Client: What is the target, and which site are we looking at?

Consultant: It is a ferredoxin from Candidatus Woesearchaeota, possibly just one domain of the protein. The site combines a short helix, neighbouring loops and parts of the strands. The binder is a 121-residue nanobody.

Client: Here is the target sequence: MGAVKFKDTVIPVEDGEPIRDACEQLGVPFGCRSGLCGTCMITIEEGENNLTELTPEEESMDRDRKHRLACQTQIRQNSITITFDEV

And here is the starting nanobody: QVQLVESGGGLVQAGGSLRLSCAASGYTSSLGTSGWFRQAPGKEREGVAAMNKAGTAALYADSVKGRFTISRDKGKNTVYLQMDSLKPEDTATYYCAARDSSHKSRGWSHWGQGTQVTVSS

Modelled complex:
Amino acid sequence: MGAVKFKDTVIPVEDGEPIRDACEQLGVPFGCRSGLCGTCMITIEEGENNLTELTPEEESMDRDRKHRLACQTQIRQNSITITFDEV
Amino acid sequence: QVQLVESGGGLVQAGGSLRLSCAASGYTSSLGTSGWFRQAPGKEREGVAAMNKAGTAALYADSVKGRFTISRDKGKNTVYLQMDSLKPEDTATYYCAARDSSHKSRGWSHWGQGTQVTVSS
Repeated sequence: MGAVKFKDTVIPVEDGEPIRDACEQLGVPFGCRSGLCGTCMITIEEGENNLTELTPEEESMDRDRKHRLACQTQIRQNSITITFDEV
Repeated sequence: QVQLVESGGGLVQAGGSLRLSCAASGYTSSLGTSGWFRQAPGKEREGVAAMNKAGTAALYADSVKGRFTISRDKGKNTVYLQMDSLKPEDTATYYCAARDSSHKSRGWSHWGQGTQVTVSS
């Protein structure tokens, strides 16, 4: 069982599942589903190795292992701790 | 500081092709991801295509996949959008855009003024 953490809030995410819904619940803004807008970018403070590899969409948008698109990214296992710019 | 200027728009019949160009000038070393957006009258601006700074990976909206191709000049100051098999629903003002080179950048920070593409039936 994985999780996404922001400040004192922890949202569980099943291993291998997208983190999109958990990130949205934590207040990450979303503008599109394709990754083209870049609005859902998050910074991984801890646990970047617990996420799956960069997706082709993230590579196209010049993402790296610590700066991911919440709409494109899946948790492999365990926890991640995120930050993001609140709108 | 950085200017993006689109060209290559125009009137074309359905099934035809156009090639849009986006020339960047100024402090272009600060630019990262390149992209194309479009906006039809009465609709929200939508993403069309994006390409990473290195020119090794590209992302397309589903509505244009297989018909449009984004590319970069070897000199890196010009980005292209090849539009093939054009349809009337592709009619819009097309904007080139660029992100800052920082991995922390969330949005598209640089925009051209747009070029009109009109596809007639």

How do they meet?

Consultant: Numbering runs sequentially along each chain, without an antibody scheme. The binder's CDR1 meets target M61 and D62, CDR2 lies along the helix around target S60, and CDR3 reaches from target L36 to D85. Every structure and binding verdict here is computed rather than measured. Substitutions are always in the binder, and each variant is compared with the template, the best design so far.

Client: Assuming M51->H + L59->Y were built, would it beat the template?

Consultant: Probably not; it is predicted to fall short. Both positions are in CDR2. M51 only grazes target S60 and D62, whereas L59 rests against target L36, E57 and M61. The variant has no reliable pose. Tyrosine may fit that largely hydrophobic patch poorly, but histidine could also be responsible.

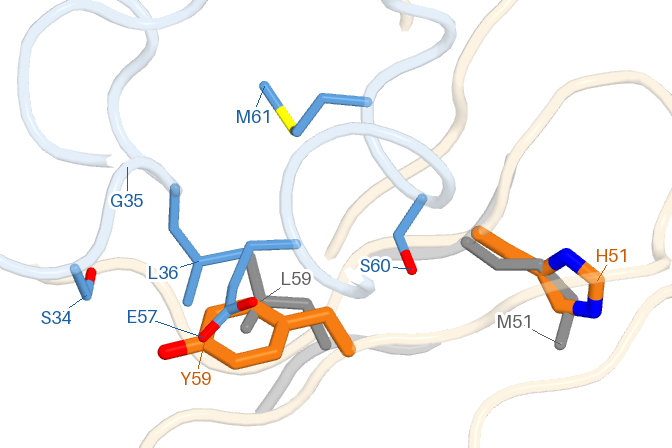
M51->H + L59->Y near target L36, E57, S60 and M61, with old side chains gray, new ones orange and target residues blue. The close-ups each come from a single predicted structure, whose polar contacts are dashed; the description keeps to bonds found in a majority of the models.

Client: Does A54->R compromise binding?

Consultant: No, it is predicted to match the template. Neither residue at this CDR2 position keeps contact with the target. Elsewhere, binder R106 trades its contacts with target D85 for a hydrogen bond to the target's M41 backbone. The template stays.

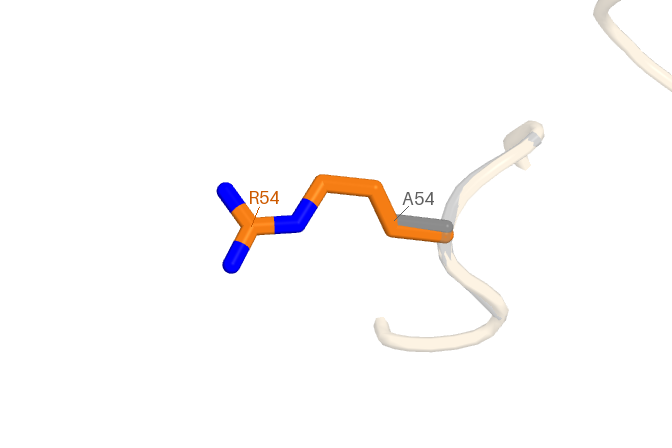
A54->R, with no target residue close enough to draw.

Client: Where does G32->S + S102->D stand?

Consultant: Ahead in predicted binding, so it becomes the template. Position 32 in CDR1 just brushes target D62 before and after, while position 102 in CDR3 loses a faint contact with target R63. Binder G107 gains a backbone-to-backbone hydrogen bond with target G38, and binder R106 reaches target P29. Binder R99 and H103 leave target M61 and D64, respectively. The benefit may come from resettled loops, with neither substitution isolated.

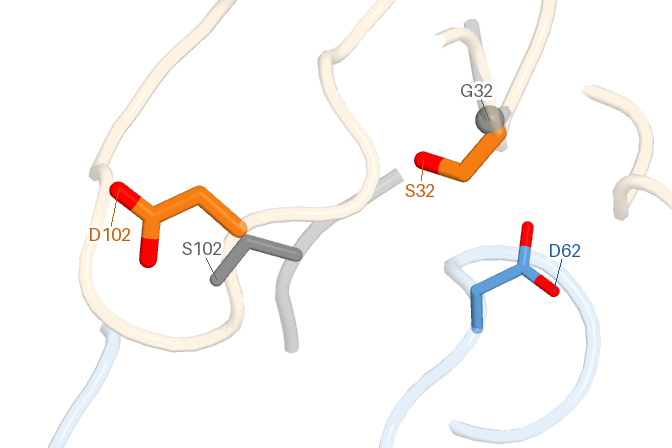
G32->S + S102->D, with target D62.

Client: With T33->V + H103->N, would you expect a stronger or weaker binder?

Consultant: Weaker, by prediction. T33 in CDR1 hydrogen-bonds to target D62 and the target's M61 backbone. Valine has a similar shape but no hydroxyl, and it touches both without those bonds. In CDR3, N103 keeps histidine's contact with target H67 and adds hydrogen bonds to target R63 and D64. The loss at 33 may outweigh that gain, though the pair leaves this open.

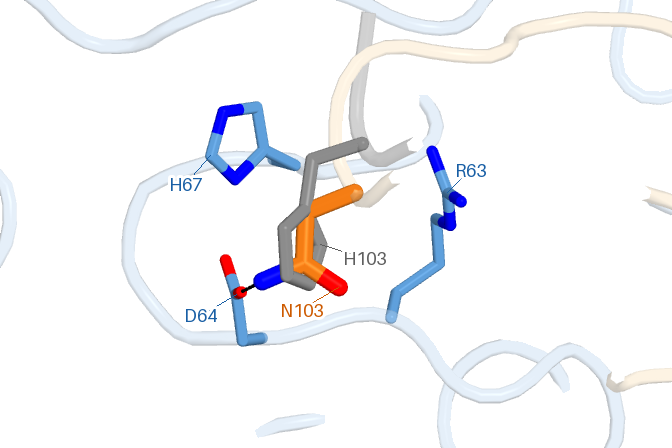
H103->N, with target R63, D64 and H67.

Client: Would T33->Y + K53->I outdo the template?

Consultant: Probably not; it is predicted to fall far short. T33 sits against target M61 and D62, and K53 in CDR2 bonds to that aspartate through its backbone. The variant finds no dependable pose. An aromatic ring may be too large for threonine's place, although isoleucine may contribute.

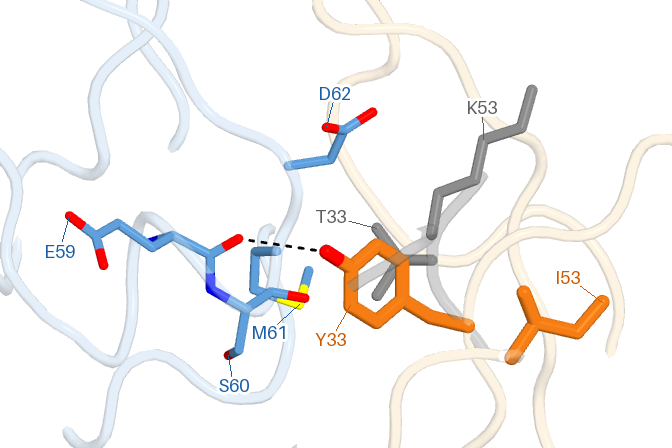
T33->Y + K53->I, with target E59, S60, M61 and D62.

Client: Does N52->K + R106->I hurt binding?

Consultant: Yes, severely, in the prediction. N52 in CDR2 hydrogen-bonds to the backbone of target E59 and S60. R106 in CDR3 lies against target P29, T39 and D85, bonding to the D85 backbone. With no trustworthy pose, I can only infer that lysine is too long for the helix contact, that isoleucine lacks arginine's reach and polar tip, or both.

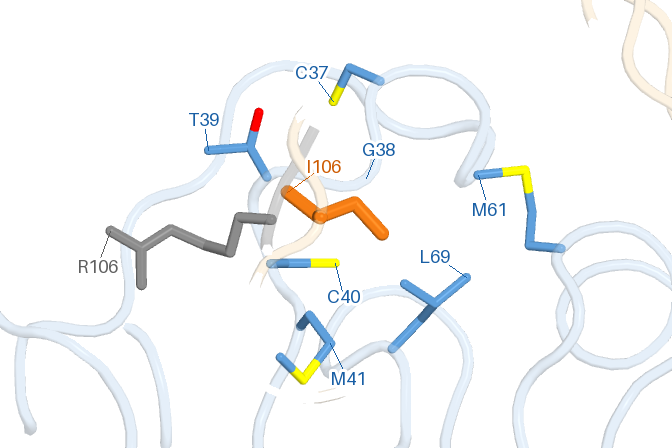
R106->I laid onto the earlier design's pose, near target C37, G38, T39, M41 and M61.

Client: Where does S32->N + A58->L come out?

Consultant: Far behind the template in predicted binding. N32 makes fuller contact with target D62 than serine does, and L58 in CDR2 keeps alanine's backbone hydrogen bond to target S60. These contacts do not explain the drop.

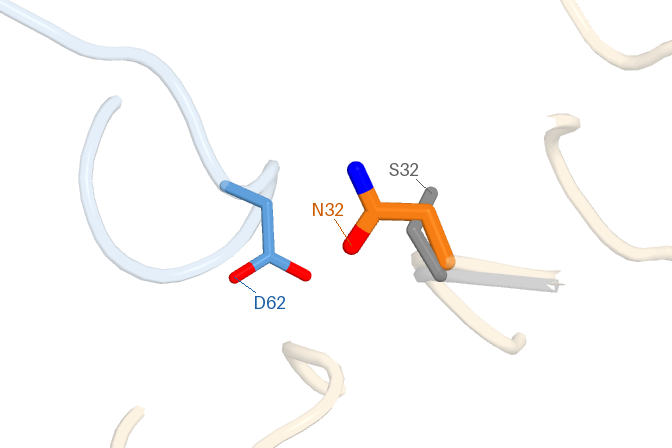
S32->N, with target D62.

Client: Would A50->M make it stronger or weaker?

Consultant: Much weaker, as modelled, and without a credible pose. A50 in CDR2 makes only glancing contact with target L36 and M61. Methionine might seem suited to those hydrophobic neighbours, but the result suggests there is no room for it.

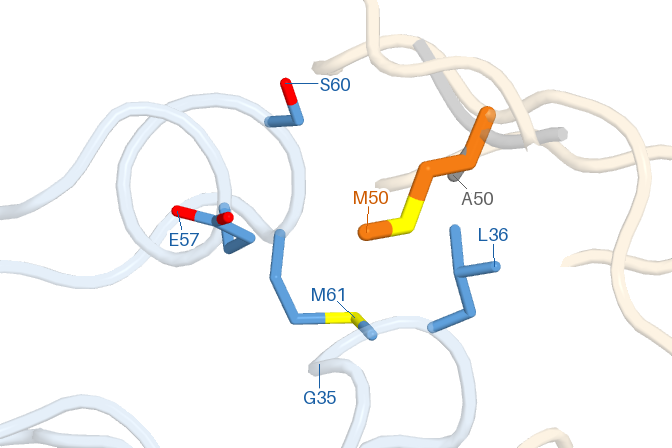
A50->M, with target G35, L36, E57, S60 and M61.

Client: If A58->P were built, would it beat the template?

Consultant: Probably not; they are predicted to be even, so the template stays. The backbone hydrogen bond to target S60 survives, presumably through the carbonyl, since proline has no amide hydrogen. Binder A57 and L59 gain contacts with that serine, while binder N52 and A57 let go of target E59.

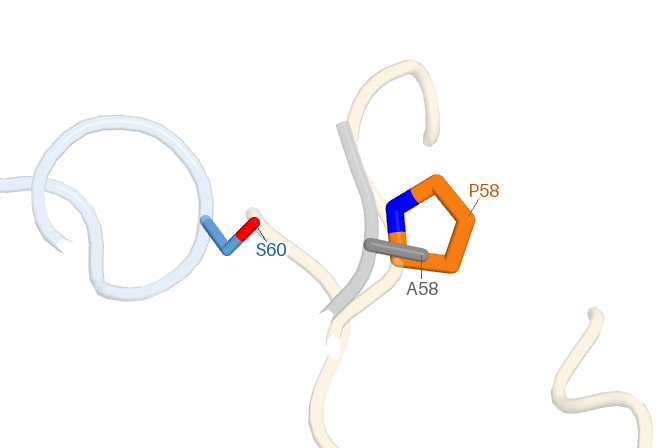
A58->P, with target S60.

Client: Does T33->Y + K53->Y compromise binding?

Consultant: Yes, the predicted loss is large. There is no reliable pose to replace the template's hydrogen bonds to target M61 and D62. Tyrosine at 33 is shared with the earlier pairing, which makes it the likelier cause, but position 53 changes both times.

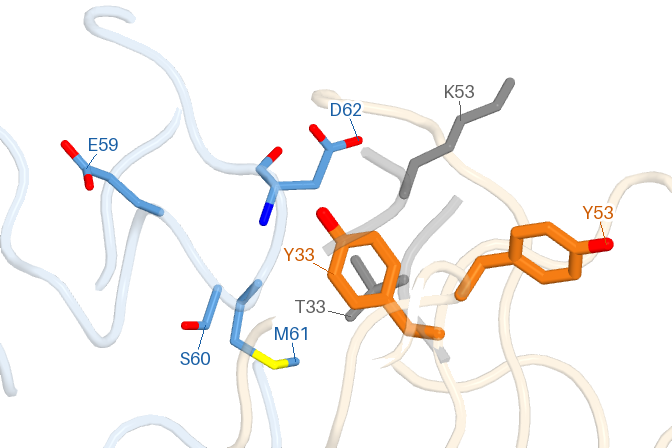
T33->Y + K53->Y, with target E59, S60, M61 and D62.

Client: Where does T33->G stand?

Consultant: Behind, in the prediction. Glycine keeps the backbone hydrogen bond to target D62 but loses threonine's side-chain bonding and its contact with target M61. Binder R99 moves in, touching that methionine and forming a salt bridge with the aspartate, yet contacts with target E59 and G38 disappear. This lone substitution suggests that threonine's side chain itself matters.

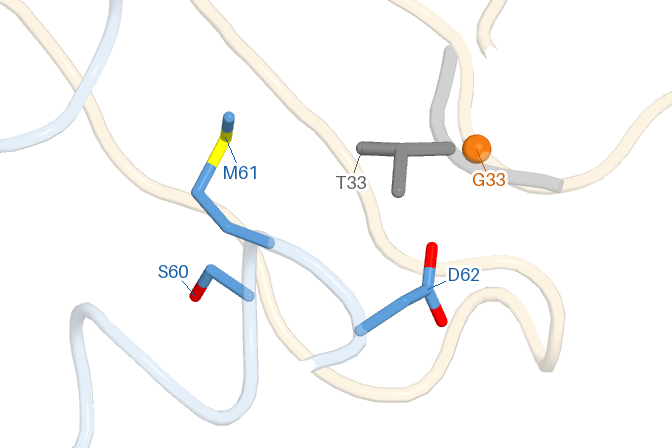
T33->G, with target S60, M61 and D62.

Client: Would you call H103->K stronger or weaker?

Consultant: Stronger in predicted binding, and it becomes the template. In the outgoing template, histidine only leans on target H67. Lysine keeps that contact, reaches target D64, hydrogen-bonds to the target's D62 backbone and bonds through its own backbone to target R63. A flexible, positive side chain seems to suit this aspartate-bearing loop. Binder L59 also regains contact with target M61.

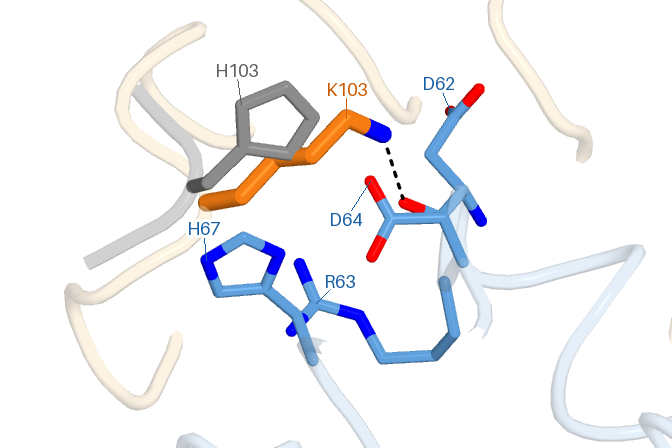
H103->K, with target D62, R63, D64 and H67.

Client: Assuming K104->Y + S105->K were built, would it beat that template?

Consultant: Most likely, yes, by prediction, and both substitutions carry forward. In CDR3, K104 only skims target T43 and H67, whereas tyrosine lies against target F84 and D85 and hydrogen-bonds to their backbone. Position 105 stays peripheral, brushing target M41 and now D85. Binder K103's contact with target D64 becomes a salt bridge, and binder R106 gains target M41. Tyrosine's ring and hydroxyl offer a plausible explanation, but the pair shares the credit.

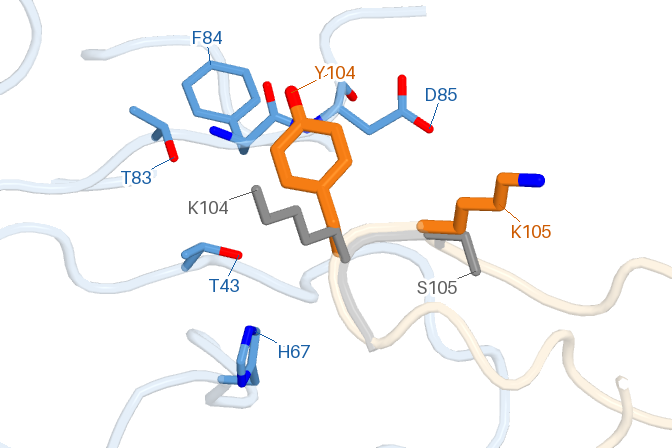
K104->Y + S105->K, with target T43, H67, T83, F84 and D85.

Client: Does A58->L + K103->E compromise binding?

Consultant: Yes, heavily, as computed. L58 still bonds to target S60, but E103 loses lysine's hydrogen bonds, its salt bridge to target D64 and its contact with target H67, merely grazing target R63. Binder Y104 also loses its hydrogen bonds to target F84 and D85. Repulsion from the target's aspartates is plausible, although L58 appears in an earlier large loss too.

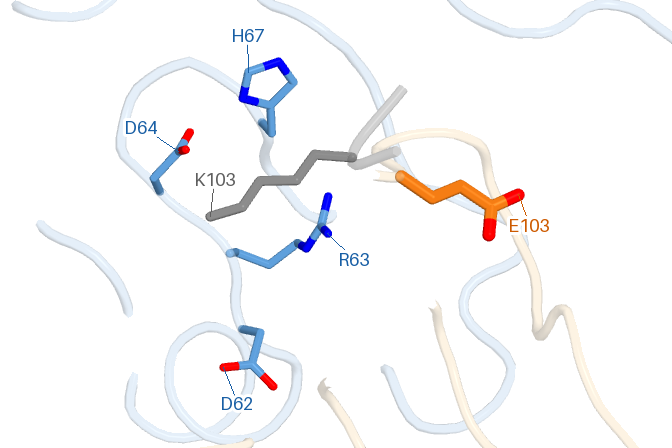
K103->E, with target D62, R63, D64 and H67.

Client: Where does K53->E stand?

Consultant: Level in predicted binding, so lysine stays. Glutamate brings a negative charge close to target D62, but the backbone hydrogen bond to that residue persists. This position appears to work mainly through its backbone, unlike what the contacts suggest for 103.

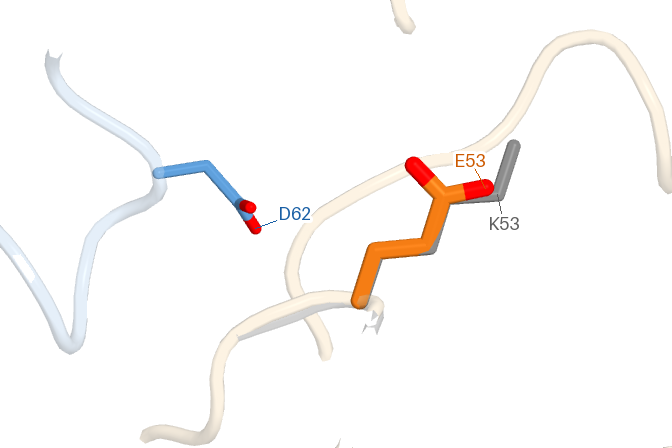
K53->E, with target D62.

Client: Would S109->A be stronger or weaker?

Consultant: Neither; predicted binding is comparable. This CDR3 position has no lasting contact with the target either way, so its hydroxyl seems dispensable. The template is unchanged.

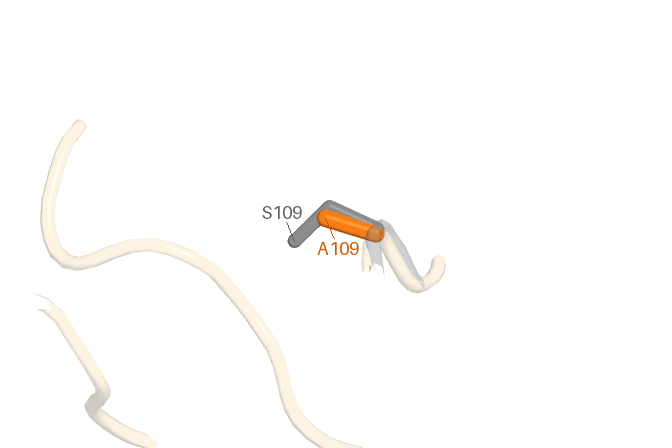
S109->A, with no target residue near enough to show.

Client: Would A58->S + D100->S beat the template?

Consultant: Probably not; the prediction has them even, and neither substitution is kept. Serine at 58 preserves the backbone hydrogen bond to target S60, while position 100 in CDR3 has no consistent target contact as either residue.

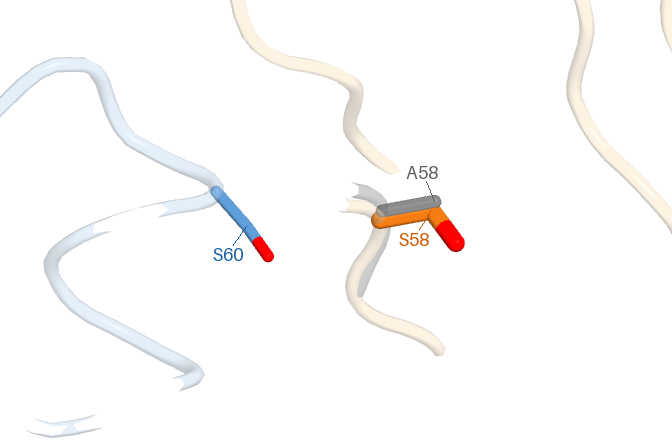
A58->S, with target S60.

Client: Does S34->M + A58->S cost any binding?

Consultant: No, it is predicted to match the template, which stays. Binder position 34 in CDR1 forms no stable target contact before or after, and S58 again bonds to target S60. Binder framework residue F37 picks up target C37, without evident benefit.

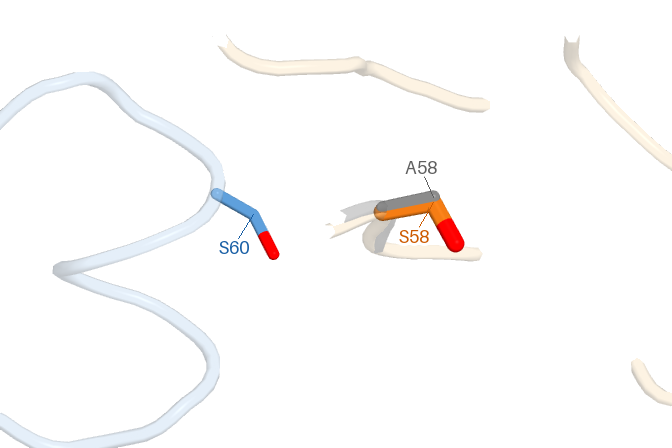
A58->S, with target S60.

Client: Where does A54->R stand on the current template?

Consultant: Level again in predicted binding, and it is not kept. As with alanine, arginine makes no persistent contact, so its charge apparently finds no partner on the target.

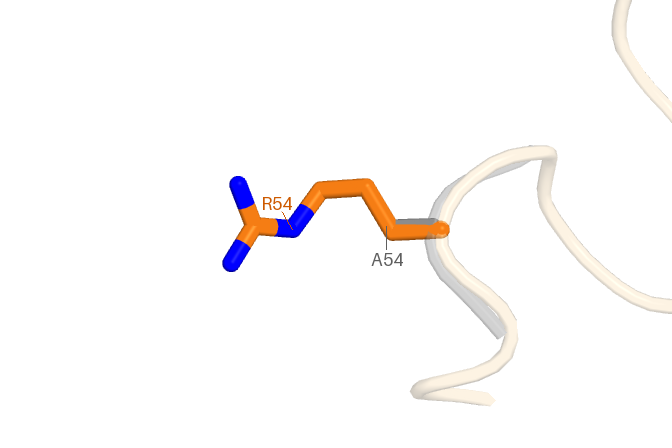
A54->R, with no target residue within drawing range.

Client: Which design is best overall?

Consultant: The one carrying G32->S + S102->D + H103->K + K104->Y + S105->K. It is predicted to bind far better than the starting nanobody, and its modelled interface is confident. Its sequence is: QVQLVESGGGLVQAGGSLRLSCAASGYTSSLSTSGWFRQAPGKEREGVAAMNKAGTAALYADSVKGRFTISRDKGKNTVYLQMDSLKPEDTATYYCAARDSDKYKRGWSHWGQGTQVTVSS

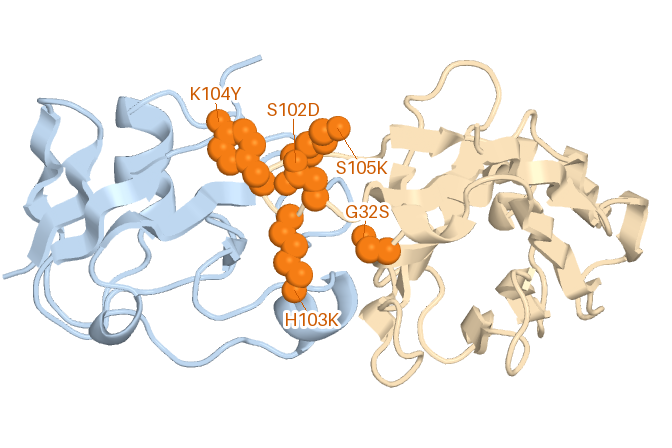
The whole final complex, with the target pale blue, the binder pale orange and side chains that differ from the start as orange spheres.

Client: So what does this target want from a binder?

Consultant: The predictions favor a close fit around target S60, M61 and D62, with CDR3 reaching the loops nearby. The clearest preferences are binder T33, small and able to hydrogen-bond, and binder K103, long and positive beside target D64.

Evidence from paired substitutions also supports an aromatic hydrogen-bonder at binder 104, against target F84 and D85. It favors keeping the binder's compact, polar N52 at the helix, aliphatic L59 beside target L36 and M61, and long, polar R106 across target T39, M41 and D85. Binder G107 and W108 bond to the backbone of the target's L36 to G38 loop, though neither is varied here.

Binder 53 and 58 contribute backbone bonds, with 53 tolerating a charge reversal and 58 accepting alanine, serine or proline. Changes at binder 34, 54, 100 and 109 make little predicted difference. The predictions argue against bulk at binder 50 and against losing threonine at 33. With less certainty, because they appear only in pairs, they also disfavor leucine at 58 and negative charge at 103.